Researcher: A methionine sits among glycines in a loop of this target, a DUF6966 domain-containing protein from Vibrio. Our starting point is a 63-residue minibinder.

Target: MKNISSIVSEMIELLETYGYFDWAKALKSNVSYMSDSPTEAKSRIVSMYGGMGSLNDIVLHQNGVPNLKDNLRFSELRSELYNICIK

Starting binder: SIQERLARRSEAAESSGRERYEERVRSSPDPERAARISPPRQEQIIRAEAGRIALAELERELQ

Structure prediction before any mutation:
Amino acid sequence: MKNISSIVSEMIELLETYGYFDWAKALKSNVSYMSDSPTEAKSRIVSMYGGMGSLNDIVLHQNGVPNLKDNLRFSELRSELYNICIK
Amino acid sequence: SIQERLARRSEAAESSGRERYEERVRSSPDPERAARISPPRQEQIIRAEAGRIALAELERELQ
């Protein structure tokens, strides 16, 4: 299982590639707490998974079309990140 | 191509995506908060629901 930093970096890359800059910025901000407050960083990240329009609702679209490979990868990363953060 | 098939399925699933969004609003544990979601964000969520339907359908075909 990869560490949080590696997972988040790959997720940010995908989000930025597809123009989800607000989400990429939020992930960067929340993961920045890891060195000083890992518990708070994880709690902030987990809060991104709740509710309608949350991180769980993201489907990566390019020119109005979902991308099969990138969505499968993003879903894997999203699940891994959640599992690490709730431990 | 796979992407062209996804485009057609996503377009075809738009009404189903909207229906799923509306169901999520009705069954939300906090429906007042769900109702305050802005119209542009509502459309984004609807589009995501349609995309999920299209991805799931295509994934089953590939297996």

What does L6F do in the binder's first helix, where Leu6 rests against target Pro66 and Leu68?

Modeller: Every structure and outcome here comes from computation, with nothing measured at the bench. This variant comes out ahead in the prediction and becomes the parent, the design that further edits build on. Phe6 keeps those contacts and adds target Asn67, so its broader ring probably covers the loop better.

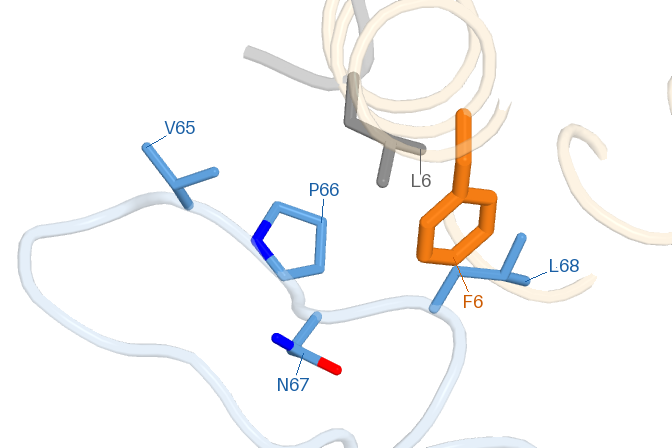
L6F beside target Pro66, Asn67 and Leu68, with the old side chain gray, the new one orange and target residues blue. Here and below, any dashes link polar atoms that lie close in one sampled model; a bond that most other predictions lack is treated as absent in the text.

Researcher: And G51F? Binder Gly51, in the second helix, makes no lasting contact.

Modeller: Predicted affinity is much higher, and Phe51 joins the parent. It lies against target Val59, Pro66 and Asn71, apparently filling a largely nonpolar space that glycine leaves empty.

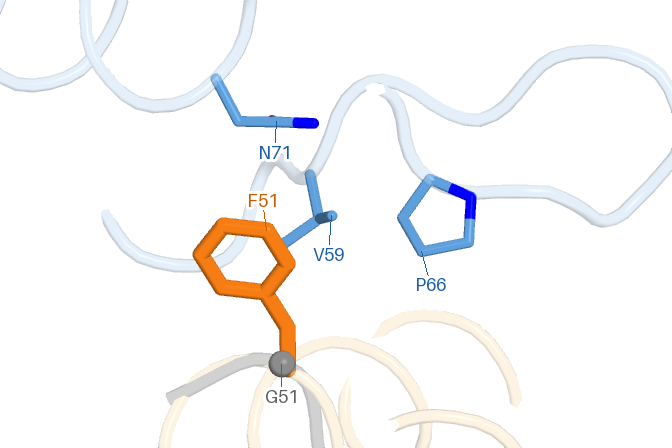
G51F with target Val59, Pro66 and Asn71.

Researcher: What about Q3F/F6I/A48H? Gln3 hydrogen-bonds to the target backbone at Pro66 and Leu68, Phe6 touches those same residues, and Ala48 meets target Asp57.

Modeller: It scores far below the parent. No reliable binding arrangement emerges, so contacts cannot tell us which edit is responsible.

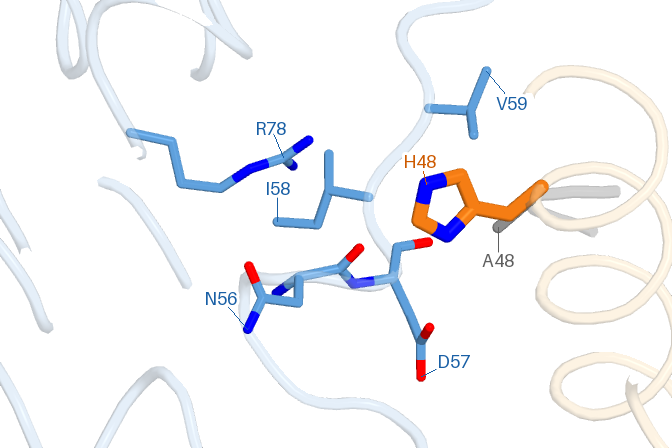
A48H with target Asn56, Asp57, Ile58 and Val59.

Researcher: Suppose Ala48, against target Asp57, changes alone, as A48I.

Modeller: Predicted binding is much weaker. Ile48 touches target Val59 as well as Asp57, but a branched side chain may crowd a spot where the helix needs to sit close.

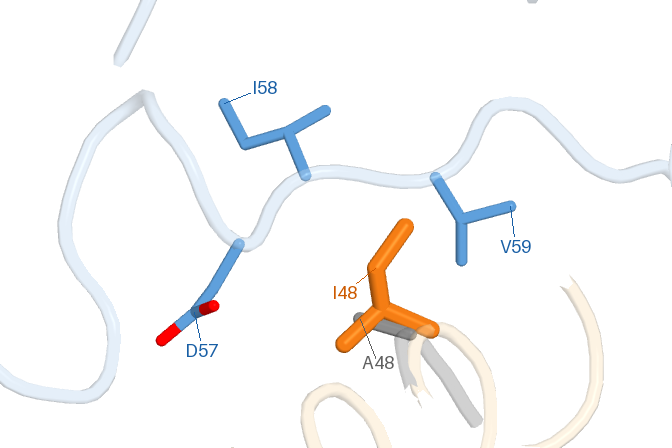
A48I with target Asp57, Ile58 and Val59.

Researcher: Gln44, in the second helix, only grazes target Asp57 and Ile58. How does Q44I fare?

Modeller: It is level with the parent in the prediction and is not kept. Ile44 merely brushes Asp57, so the added hydrophobicity seems to find little use.

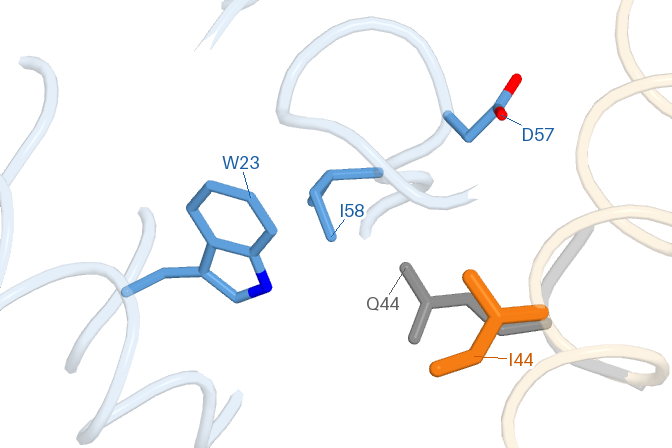
Q44I with target Trp23, Asp57 and Ile58.

Researcher: And A7D, in the first helix, where Ala7 now just skims target Val65?

Modeller: That variant is predicted to bind far more weakly. Asp7 lightly touches target Val65 and Pro66, plausibly bringing a charge near nonpolar groups that cannot compensate for it.

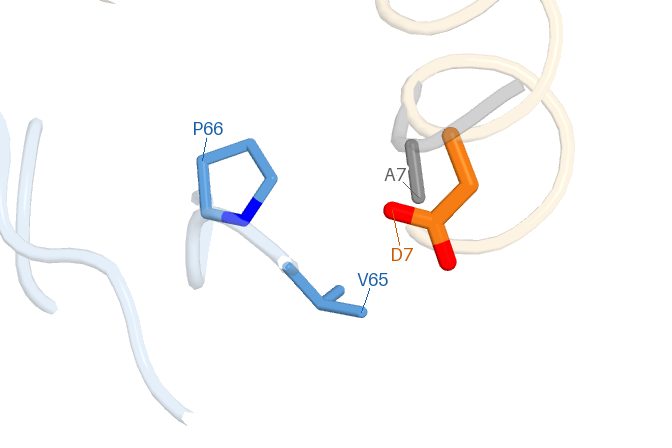
A7D with target Val65 and Pro66.

Researcher: What happens with F51H, given that Phe51 sits against target Val59, Pro66 and Asn71?

Modeller: Predicted affinity is lower, so Phe51 stays. His51 retains Val59 and Pro66 but loses Asn71. A smaller, more polar ring probably suits this patch less well.

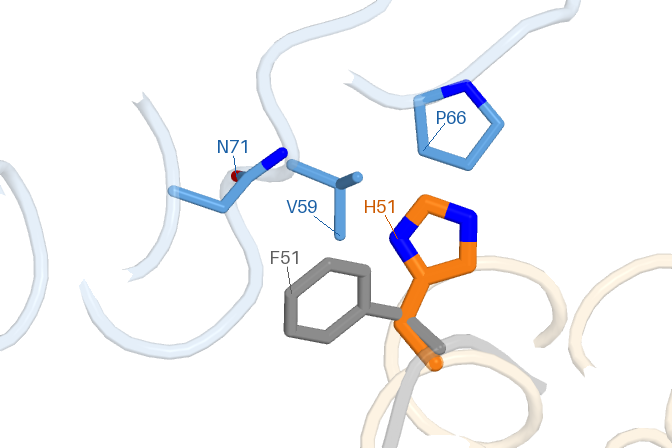
F51H with target Val59, Pro66 and Asn71.

Researcher: How about Q3K, replacing the glutamine that bonds to the target backbone at Pro66 and Leu68?

Modeller: It comes out behind in the prediction. Lys3 finds no stable partner. Glutamine's amide can both donate and accept hydrogen bonds, while lysine's tip only donates, which may explain the loss.

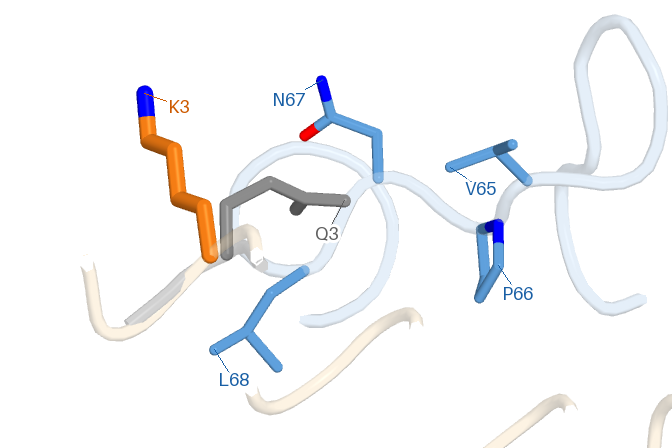
Q3K with target Pro66, Asn67 and Leu68.

Researcher: Binder Arg24, in the first helix, leans on target Met52 and forms a salt bridge with Asp57. What does R24N do?

Modeller: The variant scores below the parent. Asn24 hardly reaches Met52 and the salt bridge is gone, so lost length, lost charge or both could be responsible.

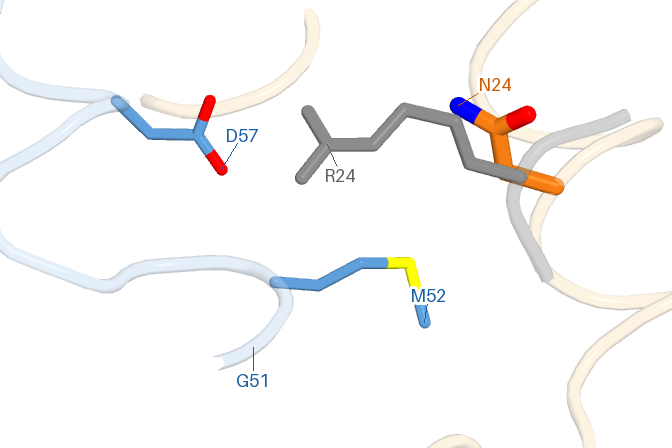
R24N with target Gly51, Met52 and Asp57.

Researcher: Consider Q3L/V25L/L58N. Gln3 has its backbone bonds, Val25 touches target Met52, and binder Leu58 brushes target Leu68.

Modeller: Predicted binding is far weaker. Leu3 contacts Leu68 without hydrogen bonding, Leu25 stays on Met52, Asn58 has no regular partner, and Phe6 slips off target Pro66. Losing Gln3 is a plausible cause, given Q3K, but these edits are not separated.

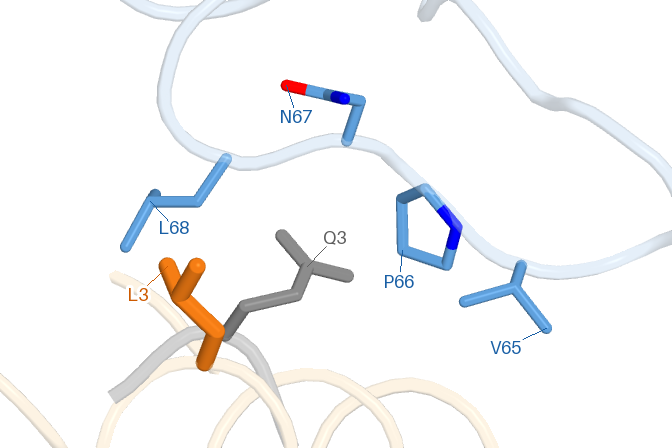
Q3L with target Pro66, Asn67 and Leu68.

Researcher: And F6M/V25K/I37V? Phe6 covers target Pro66 and Leu68, while Val25 and the binder's loop residue Ile37 touch target Met52.

Modeller: Predicted affinity is essentially unchanged, and the parent stands. Met6 holds only Leu68, Lys25 still meets Met52, and Val37 loses contact. Gains elsewhere, including binder Ser10 on target Pro66, may offset the losses.

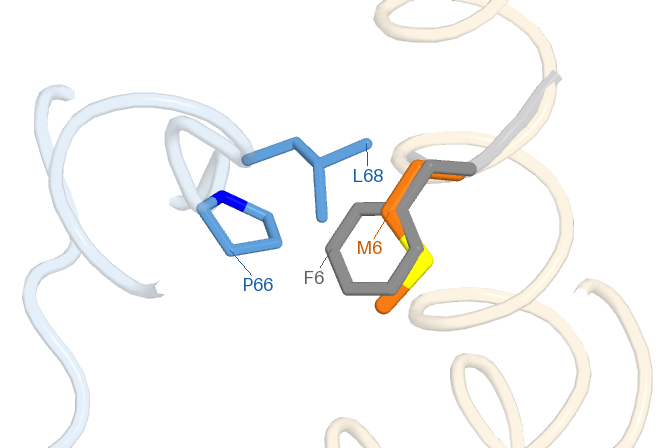
F6M with target Pro66 and Leu68.

Researcher: What of F6L/Q44I/A48G? Phe6 lies on target Pro66 and Leu68, Gln44 grazes target Asp57 and Ile58, and Ala48 meets Asp57.

Modeller: It is predicted to bind more weakly. Leu6 keeps both partners, Gly48 makes only faint contact, and Ile44 now nestles among target Tyr20, Trp23, Gly53, Asp57 and Ile58. However, binder Tyr21 and Arg24 leave target Met52, and Arg24 loses its salt bridge. The binder may shift, giving up more than it gains.

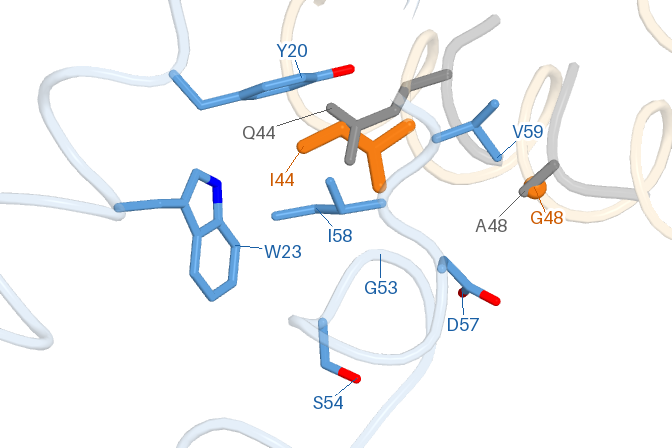
Q44I/A48G with target Tyr20, Trp23, Gly53, Asp57 and Ile58.

Researcher: What about I2T/I37L/F51L? Ile2 skims target Leu68, Ile37 touches target Met52, and Phe51 spans target Val59, Pro66 and Asn71.

Modeller: The prediction shows about a tie, and the edits are dropped. Thr2 rests on Leu68, Leu37 keeps Met52, and Leu51 holds Val59 and Asn71 without Pro66. Leucine may be an adequate nonpolar filler here, though the other edits could mask a cost.

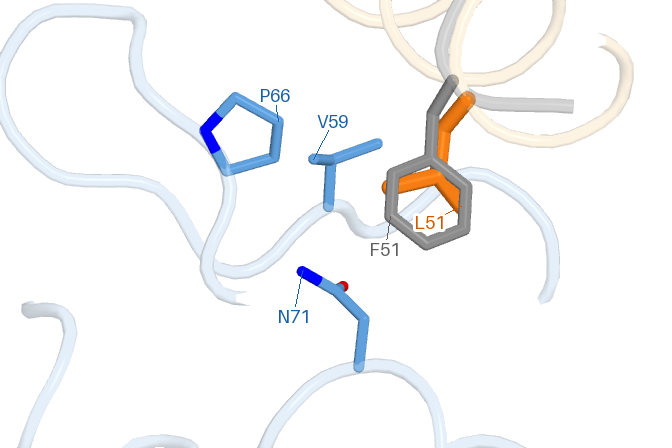
F51L with target Val59, Pro66 and Asn71.

Researcher: And I37P/Q44R/I45F? Ile37 touches target Met52, Gln44 grazes target Asp57 and Ile58, and Ile45, in the second helix, contacts target Met52, Gly53 and Asp57.

Modeller: Predicted binding is stronger, and all three edits enter the parent. Pro37 and Phe45 sit against Met52. Arg44 lies along target Trp23 and hydrogen-bonds to the Gly53 backbone, while binder Arg41 gains a bond to the Met52 backbone. Arginine pairs well with aromatic rings and exposed carbonyls, but no edit can take sole credit. Binder Val25 leaves Met52 and Arg24 loses its salt bridge, so that bridge appears dispensable here.

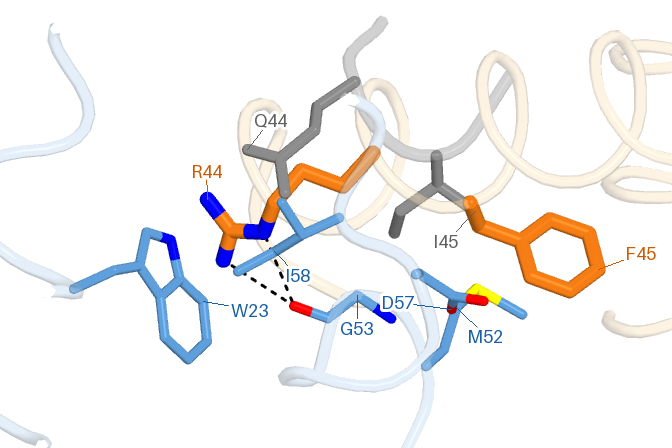
I45F and Q44R with target Trp23, Met52 and Gly53.

Researcher: What does R24V/R44Q/F45T do? Arg24 and Phe45 flank target Met52, and Arg44 engages target Trp23 and Gly53.

Modeller: It comes out far behind in the prediction. Val24 loses contact, Gln44 only touches Gly53, and Thr45 trades Met52 for a hydrogen bond to target Asp57. Binder Arg52 also loses its salt bridge to Asp57 and its bond to the target's Asn56 backbone. Together, the edits probably uncover Met52 and disturb the polar network beside it.

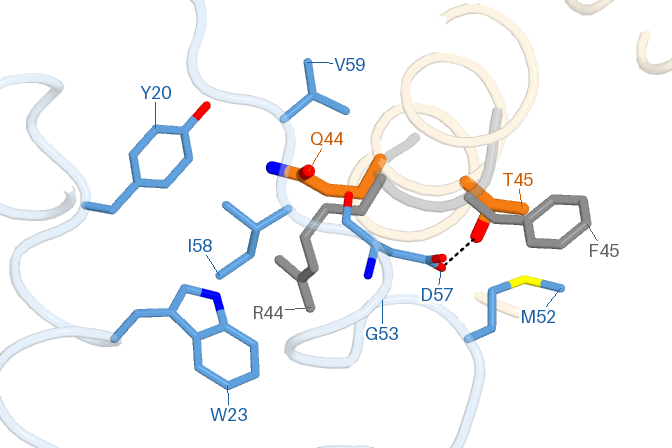
R44Q and F45T with target Trp23, Met52, Gly53 and Asp57.

Researcher: And F6L/S10Y/E61L? Phe6 covers target Pro66 and Leu68, Ser10 brushes Pro66, and binder Glu61 has no consistent partner.

Modeller: It scores about even with the parent, which is retained. Leu6 keeps both contacts and Leu61 remains unengaged. Tyr10 meets target Pro66 and His61, hydrogen-bonding to the histidine, which might offset giving up Phe6.

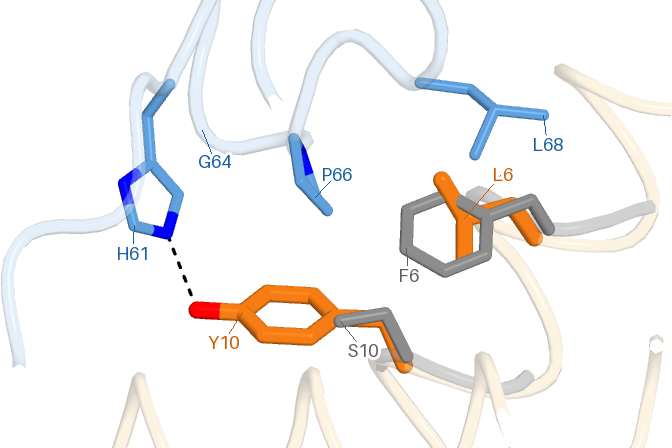
F6L and S10Y with target His61, Pro66 and Leu68.

Researcher: Which design is best overall?

Modeller: The one carrying L6F/I37P/Q44R/I45F/G51F. Its predicted affinity is far higher than the starting binder's, and its interface is modelled with confidence.

Final binder: SIQERFARRSEAAESSGRERYEERVRSSPDPERAARPSPPRQERFIRAEAFRIALAELERELQ

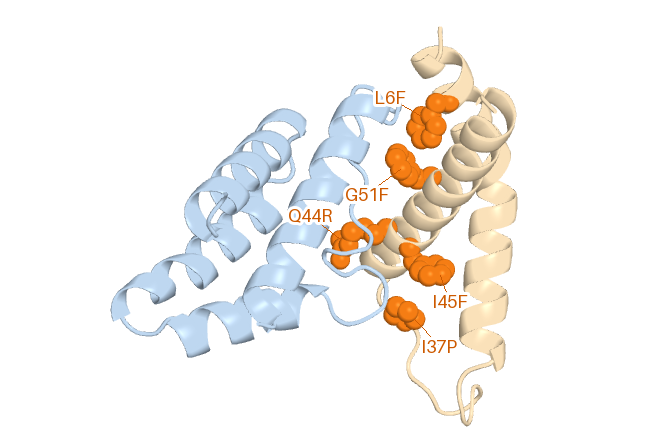
The final complex, with the target pale blue, the binder pale orange and side chains that differ from the start as orange spheres.

Researcher: So what does this target want from a binder?

Modeller: The predictions favor nonpolar cover over two patches. One is around target Val59, Pro66 and Leu68, served by phenylalanines at binder positions 51 and 6, with 51 giving the largest gain from one edit. The other is target Met52, surrounded by binder Tyr21, Arg24, Pro37 and Phe45.

They also favor polar side chains that reach the target's exposed backbone: binder Gln3 to Pro66 and Leu68, Arg41 to Met52, Arg44 to Gly53, and Arg52 to Asn56, with a salt bridge to Asp57. Support for Pro37, Arg44 and Phe45 comes only as a group, and for Arg41 and Arg52 only from modelled contacts.

On the binder, the predictions argue for keeping alanine at 48 and against bulk there, an acid at 7, a polar ring at 51, replacing Gln3 or shortening Arg24. Extra contacts alone do not guarantee stronger predicted binding.